# Reading a nanobody interface, one side chain at a time

The target, a DUF3081 family protein from Oceanospirillaceae: MNAKVYSLLKLFEIITRHGQPTSEGKALQGITVSSDADGYQLEFRSNGVRISIGFHNTYLETGESKQALSQFFKKADRLLKSYEQQRVVG

The starting nanobody: QVQLVEYGGGSVQAGGYLRLSCVASGSNISLYAMGWYRQAPGKERELVASISRRGRTYYADSVKGRFTISRDNAKNTVYLQMNSLKPEDTAVYYCAAFSLEYPPSFYWGQGTQVTVSS

Computed backbone of the complex, before any changes:
Amino acid sequence: MNAKVYSLLKLFEIITRHGQPTSEGKALQGITVSSDADGYQLEFRSNGVRISIGFHNTYLETGESKQALSQFFKKADRLLKSYEQQRVVG
Amino acid sequence: QVQLVEYGGGSVQAGGYLRLSCVASGSNISLYAMGWYRQAPGKERELVASISRRGRTYYADSVKGRFTISRDNAKNTVYLQMNSLKPEDTAVYYCAAFSLEYPPSFYWGQGTQVTVSS
């Protein structure tokens, strides 16, 4: 599994567990996560960025700019680090 | 957590047919979107067909009308019926599962060889 995809699946778990409910899913520190009803994919949304992981497009990044994507992944890394109690759910 | 094992691969002449099975253990496939990927030598693994938890199907353009995916949740099994086989269908075929359950995960089988000769 791609290391970036693995990290995003962990981020999805963190935001699902610790985020606040929204009309579109769960949100934590400006990142919203959701999944489709058919079970094919999950999605991350942040200002100017959308990332999808799933069967049809195993991995797809869409951003307003390369800078928007870079800022998203820096934020994702910070969130992963701050929840670095890696053995909490096993 | 879920283990996937493919069956039914083999050698067949062009124009022939094969039926692949993917038997799951460790969890019920009703929780998963399921699919088949293939990888030919020197090529990237590509999605061939998928079936959602609700039974909706998707096919790659190269196999539409020739391949049919189905699932039997009671038997914990997914099938790929492959008709009108062509030499370009030669590949290792992998069963795959994607879970949106907590935590989300991809699972892969070990693969089964399909060889279609002229």

The site centred on two target loops, one carrying Ala37, Asp38, Gly39 and Tyr40, the other Gly54, Phe55 and His56, flanked by strand residue Leu42 and helix residues Phe12 and Glu13. The nanobody's CDR2 met Asp38, Tyr40 and His56, its CDR1 and framework lay against Phe55, and CDR3 reached across to the helix.

Nothing here was measured: every structure and every effect on binding is a prediction. Residues are numbered sequentially along each chain, not by an antibody scheme. All substitutions were in the nanobody, and each variant was compared with the parent sequence, the best design up to that point.

## 1. R56V

Predicted affinity decreased with R56V. In the parent, CDR2 Arg56 formed a salt bridge with the target's Asp38. Valine is short and uncharged, so losing that pairing probably mattered, though the variant could not be placed reliably on the target.

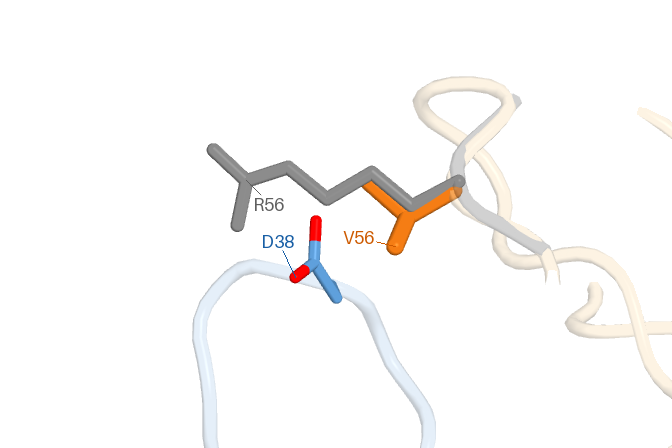
R56V overlaid on the parent's pose near target Asp38, with the old side chain gray, the new one orange and target residues blue. These views use one predicted model apiece and draw its polar contacts as dashes; the description keeps to bonds found in a majority of the models.

## 2. L100V

L100V was expected to give a stronger binder, and it became the parent sequence. CDR3 Leu100 had touched the target's Ser35, Gly39 and Leu42. Valine gave up Leu42, while nanobody Arg53 gained contact with target Asp38 and Gly39. The shorter side chain may have let that target loop settle closer to CDR2.

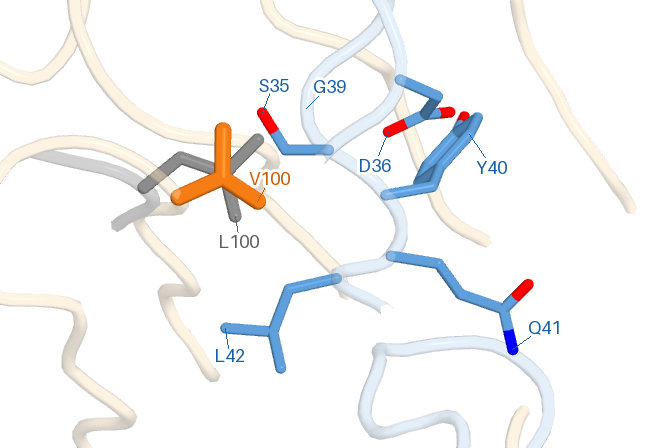
L100V beside target Ser35, Gly39 and Leu42.

## 3. F98W

With F98W, predicted affinity fell sharply. CDR3 Phe98 sat among the target's Tyr40, Gln41, Leu42, Ile53, Gly54 and Phe55, a largely nonpolar setting. The variant had no dependable binding mode, suggesting that tryptophan's double ring was too large for the space.

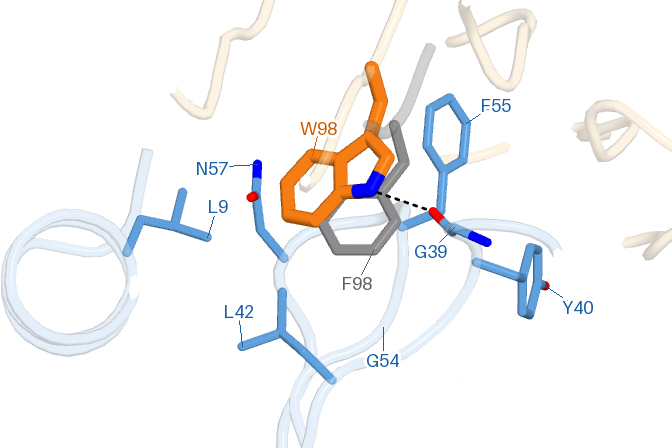
F98W among target Tyr40, Leu42, Gly54 and Phe55.

## 4. S52N and A96E

Together, S52N and A96E were expected to make a much weaker binder. CDR2 Ser52 had hydrogen-bonded to target Asp38, and CDR3 Ala96 had rested against target Phe55. Asparagine might have crowded the first site, or glutamate buried an unpartnered charge at the second. With no trustworthy pose, neither could be singled out.

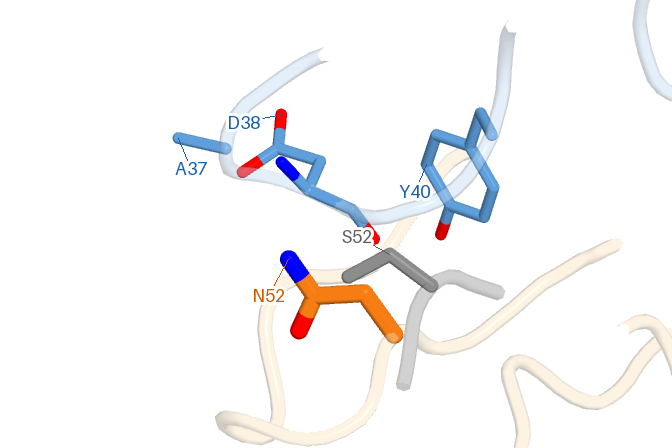
S52N near target Ala37, Asp38 and Tyr40.

## 5. S50R and Y58F

Pairing S50R with Y58F in CDR2 lowered predicted affinity. Ser50 had hydrogen-bonded to the target's Tyr40 and His56, and nanobody Tyr58 had leaned on that same histidine. Arginine is far longer than serine, and phenylalanine lacks tyrosine's hydroxyl. The modelled complex was too uncertain to show which change mattered.

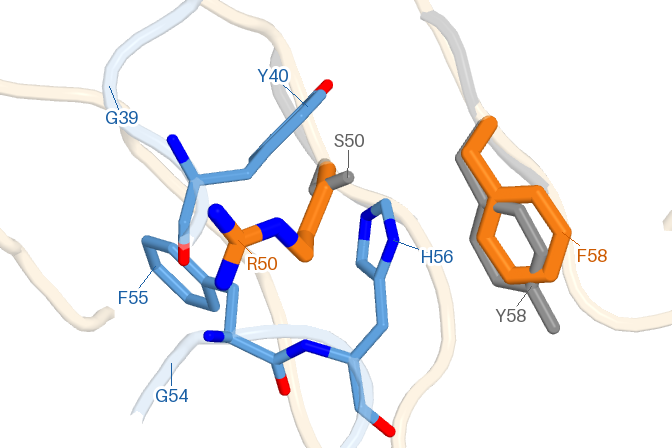
S50R and Y58F overlaid on the parent's pose near target Tyr40, Phe55 and His56.

## 6. F98L

The F98L variant was expected to be a weaker binder, and its position on the target was unresolved. Leucine is hydrophobic but lacks the broad, flat ring that had reached from target Tyr40 to Phe55. Since tryptophan also fared poorly, shape seemed to matter as well as hydrophobicity.

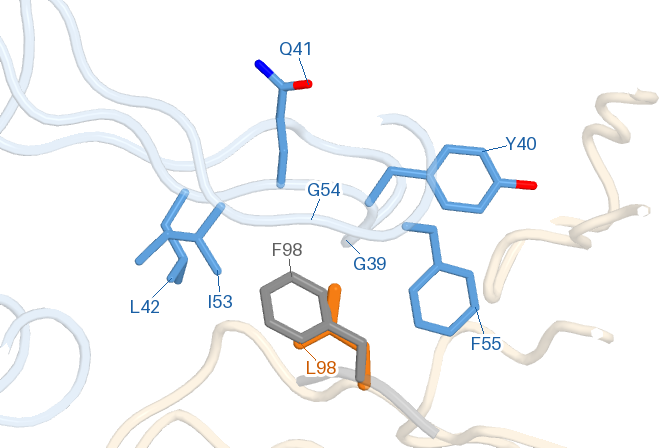
F98L among target Tyr40, Leu42, Ile53 and Phe55.

## 7. A33Y and V100Y

A large decrease in predicted affinity followed A33Y and V100Y. CDR1 Ala33 had nestled against target Tyr40 and Phe55, and CDR3 Val100 against target Ser35 and Gly39. Either new ring could have held the proteins apart, but no convincing pose emerged to confirm this.

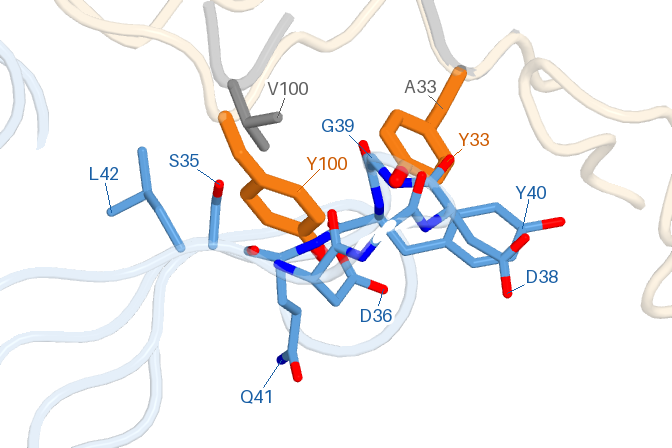
A33Y and V100Y overlaid on the parent's pose near target Ser35, Gly39 and Tyr40.

## 8. G35F

G35F was expected to yield a far weaker binder. Gly35, at the end of CDR1, only grazed the target's Phe55, and the variant could not be docked with confidence. A glycine can contribute by leaving room, and the added ring probably took space that Phe55 needed.

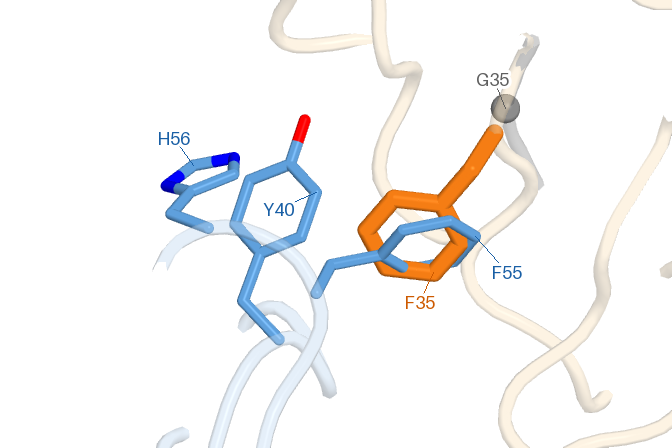
G35F overlaid on the parent's pose near target Tyr40, Phe55 and His56.

## 9. A96K

Predicted affinity increased greatly with A96K, which was carried forward. Lysine kept alanine's contact with target Phe55 and added a hydrogen bond to its backbone. A lysine can lay its carbon chain along a ring while its amine reaches a carbonyl, which may explain the gain.

Nearby, nanobody Phe106 picked up target Ile53 and Thr58, and nanobody Arg54 met target Asp38. Framework Leu47 lost touch with target Phe55, and CDR3 Tyr102 lost a hydrogen bond to target Glu13.

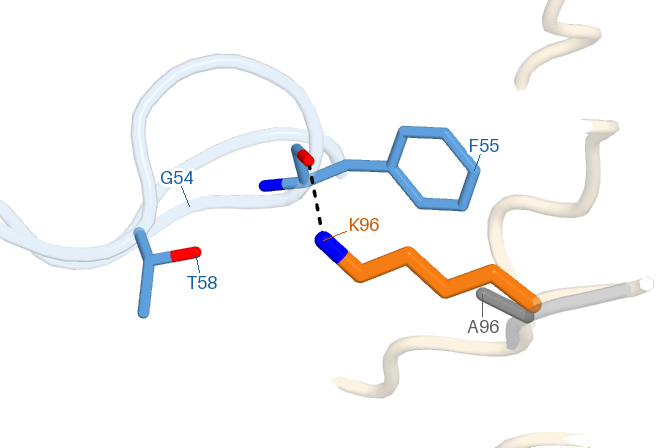
A96K beside target Gly54, Phe55 and Thr58.

## 10. I51V

I51V left predicted affinity essentially unchanged, so the parent was retained. Both side chains at this CDR2 position merely brushed target Tyr40, and removing a carbon so far from close contact apparently cost little.

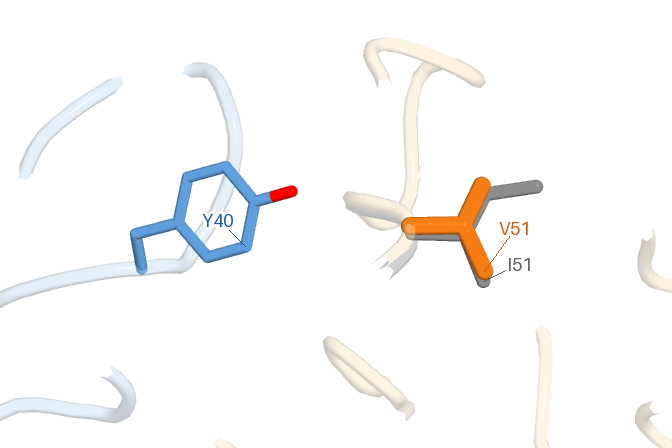
I51V near target Tyr40.

## 11. Y102R and S105G

The CDR3 pair Y102R and S105G was expected to produce a stronger binder, and both entered the parent sequence. Tyr102 had lain against target Glu13, whereas arginine found no lasting partner. Position 105 skimmed target Leu9 before and after. Nanobody Ser50 gained close contact with target His56, while nanobody Pro104 left target Leu42.

These contacts did not clearly explain the improvement, and neither substitution could be credited alone.

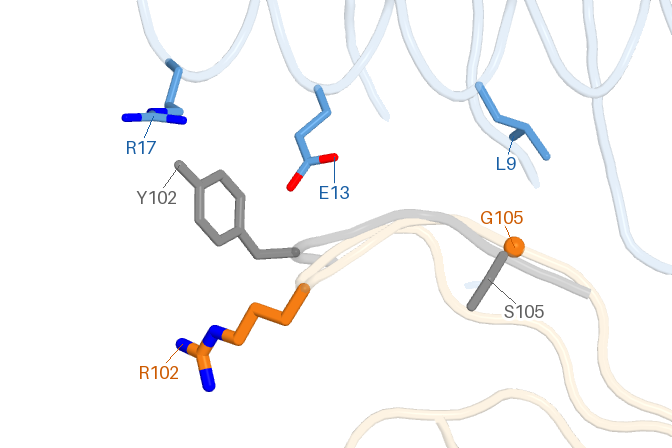
Y102R and S105G near target Leu9, Glu13 and Arg17.

## 12. F106Y

Predicted affinity stayed about level with F106Y, which was not adopted. The CDR3 ring still covered the target's Ile53, Gly54 and Thr58, and the new hydroxyl came with a hydrogen bond to the Gly54 backbone. Such a bond may only repay the cost of shedding water.

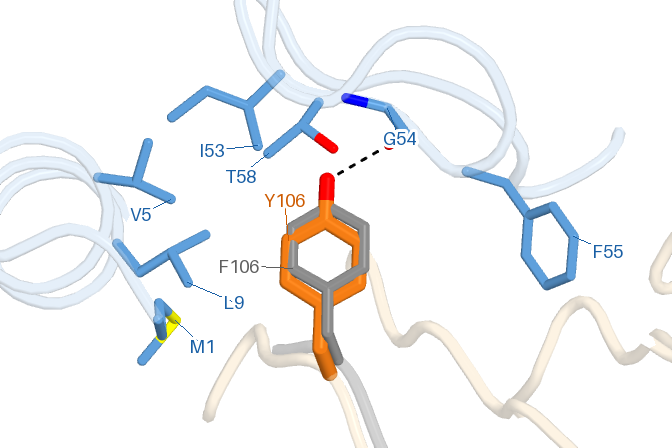
F106Y beside target Ile53, Gly54 and Thr58.

## 13. A33F and G35F

Combining A33F and G35F in CDR1 cut predicted affinity steeply, with no reliable pose. Both small residues had been close to target Phe55, and Ala33 also touched target Tyr40. G35F had been very damaging alone, so this variant said little about A33F.

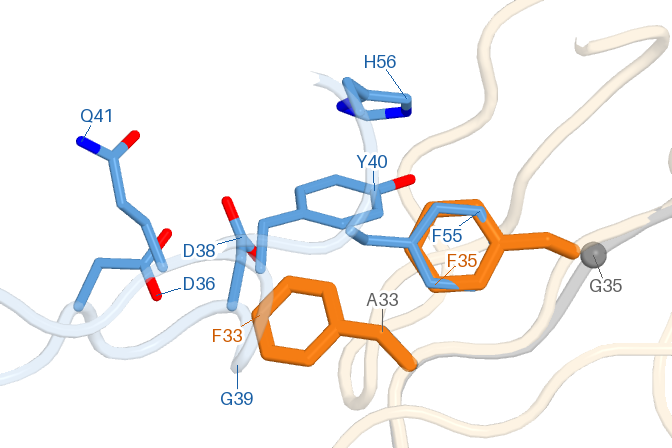
A33F and G35F overlaid on the parent's pose near target Tyr40, Phe55 and His56.

## 14. F98L

On the current parent, F98L was again expected to be a weaker binder. Leucine kept the target's Tyr40 and Phe55 but no longer reached Leu42, Ile53 or Gly54. Nanobody Tyr37 and Lys96 gained target Asn57, and Val100 gained target Leu42, while the nanobody's Ser50 and Phe106 loosened from target His56 and Thr58, respectively. The rearrangement apparently did not make up for an underfilled pocket.

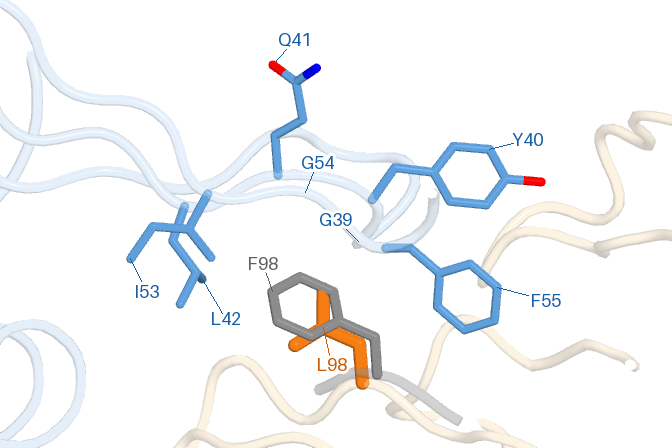
F98L among target Tyr40, Leu42, Ile53, Gly54 and Phe55.

## 15. S52P

S52P brought a large drop in predicted affinity. Proline still touched target Asp38 and Tyr40, but serine's hydrogen bond to Asp38 and its backbone bond to Tyr40 disappeared. Proline has neither a hydroxyl nor a backbone NH, and it constrains the chain. Consistent with a disturbed CDR2, nanobody Arg54 pulled away from target Ala37 and Asp38, and Ser50 from target His56.

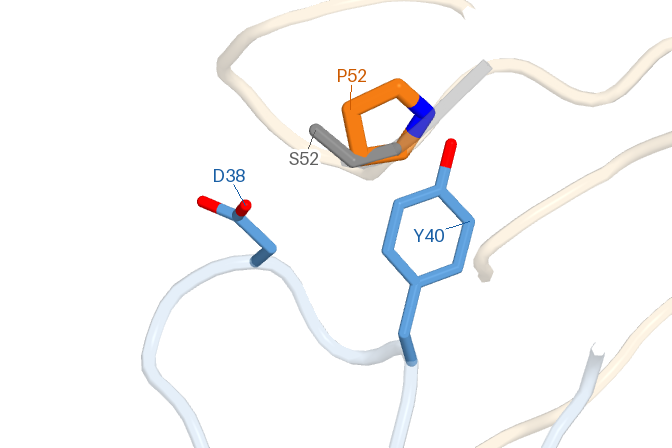
S52P beside target Asp38 and Tyr40.

## 16. R54Y

A weaker binder was expected from R54Y. Tyrosine preserved this CDR2 position's contact with target Ala37 but lost the salt bridge to Asp38. Nanobody Ile51 gained a backbone hydrogen bond to target Tyr40, while Ser50 eased off target His56. As with nanobody Arg56, positive charge beside Asp38 seemed valuable.

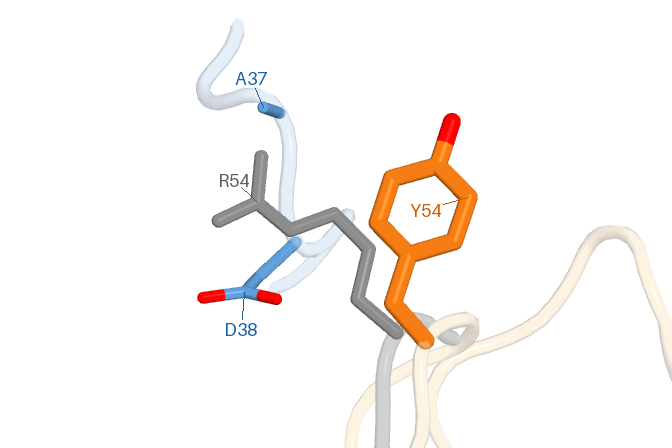
R54Y beside target Ala37 and Asp38.

## 17. G35N

Predicted affinity decreased greatly with G35N, and the binding mode became uncertain. Asparagine is smaller and more polar than phenylalanine, yet it too fared badly where glycine had bordered target Phe55. The position probably needed either empty space or glycine's backbone freedom.

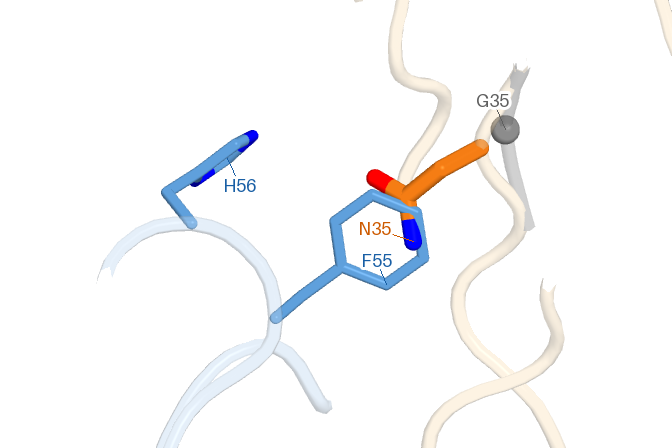
G35N overlaid on the parent's pose near target Phe55 and His56.

## 18. R53Y

R53Y was expected to weaken binding. In CDR2, tyrosine kept the hydrogen bond to the target's Ala37 backbone and still touched Asp38 and Gly39, but the main-chain bond with Asp38 was lost. Nanobody Arg54 and Ser50 also slackened against target Asp38 and His56, respectively, although Ile51 gained a backbone bond to target Tyr40. The ring may have nudged the loop out of alignment.

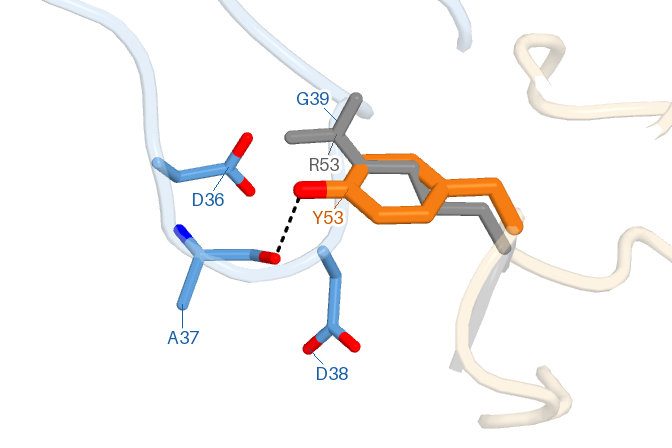
R53Y beside target Ala37, Asp38 and Gly39.

## 19. S50T

Predicted affinity went down with S50T. Threonine retained the hydrogen bonds to target Tyr40 and His56 but fitted less closely against the histidine. Nanobody Leu47 lost target His56, Tyr58 lost target Tyr40, and Lys96 lost its bond to the target's Phe55 backbone. Nanobody Arg102 also neared the like charge of target Arg17. An extra methyl group seemed enough to shift the interface.

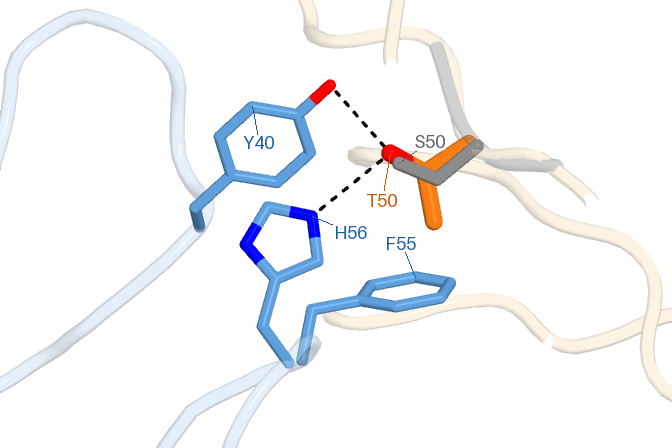
S50T beside target Tyr40, Phe55 and His56.

## The resulting design

The best design was variant 11, carrying A96K, L100V, Y102R and S105G, all in CDR3. It had a confidently modelled interface and was expected to be a much stronger binder than the starting nanobody.

Its sequence: QVQLVEYGGGSVQAGGYLRLSCVASGSNISLYAMGWYRQAPGKERELVASISRRGRTYYADSVKGRFTISRDNAKNTVYLQMNSLKPEDTAVYYCKAFSVERPPGFYWGQGTQVTVSS

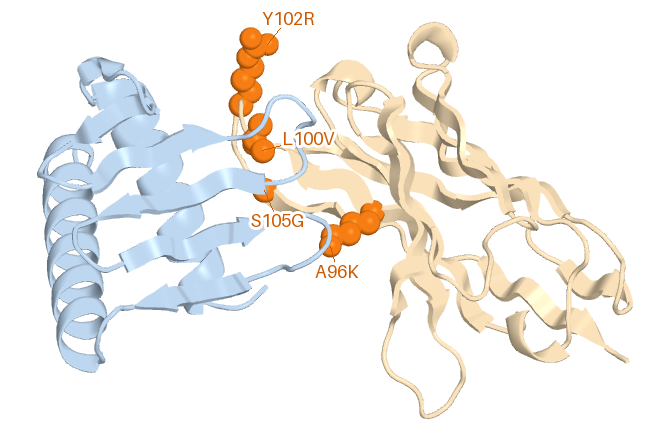
The final complex, with the target pale blue, the nanobody pale orange and side chains that differ from the start as orange spheres.

## What this target wants

Around the target's Asp38, the predictions favored a positively charged, hydrogen-bonding CDR2: Arg54 and Arg56 for salt bridges, Arg53 against the loop backbone, and Ser52 as a small donor. Nanobody Ser50 suited the gap between target Tyr40 and His56, where even threonine was unfavorable.

Around the target's Phe55, they favored a precise fit. Nanobody Phe98 filled the nonpolar pocket better than leucine or tryptophan, Lys96 joined framework Tyr37 in bonding to the Phe55 backbone, and Gly35 was best left without a side chain. Valine was preferred to leucine at nanobody position 100, and either phenylalanine or tyrosine served at 106. Arg102 and Gly105 were supported only as a pair.

The predictions argued against removing the CDR2 arginines, putting proline at nanobody position 52, or adding bulk at 35 and 50. Large rings at 33 and 100 were also suspect, though tested only in combinations.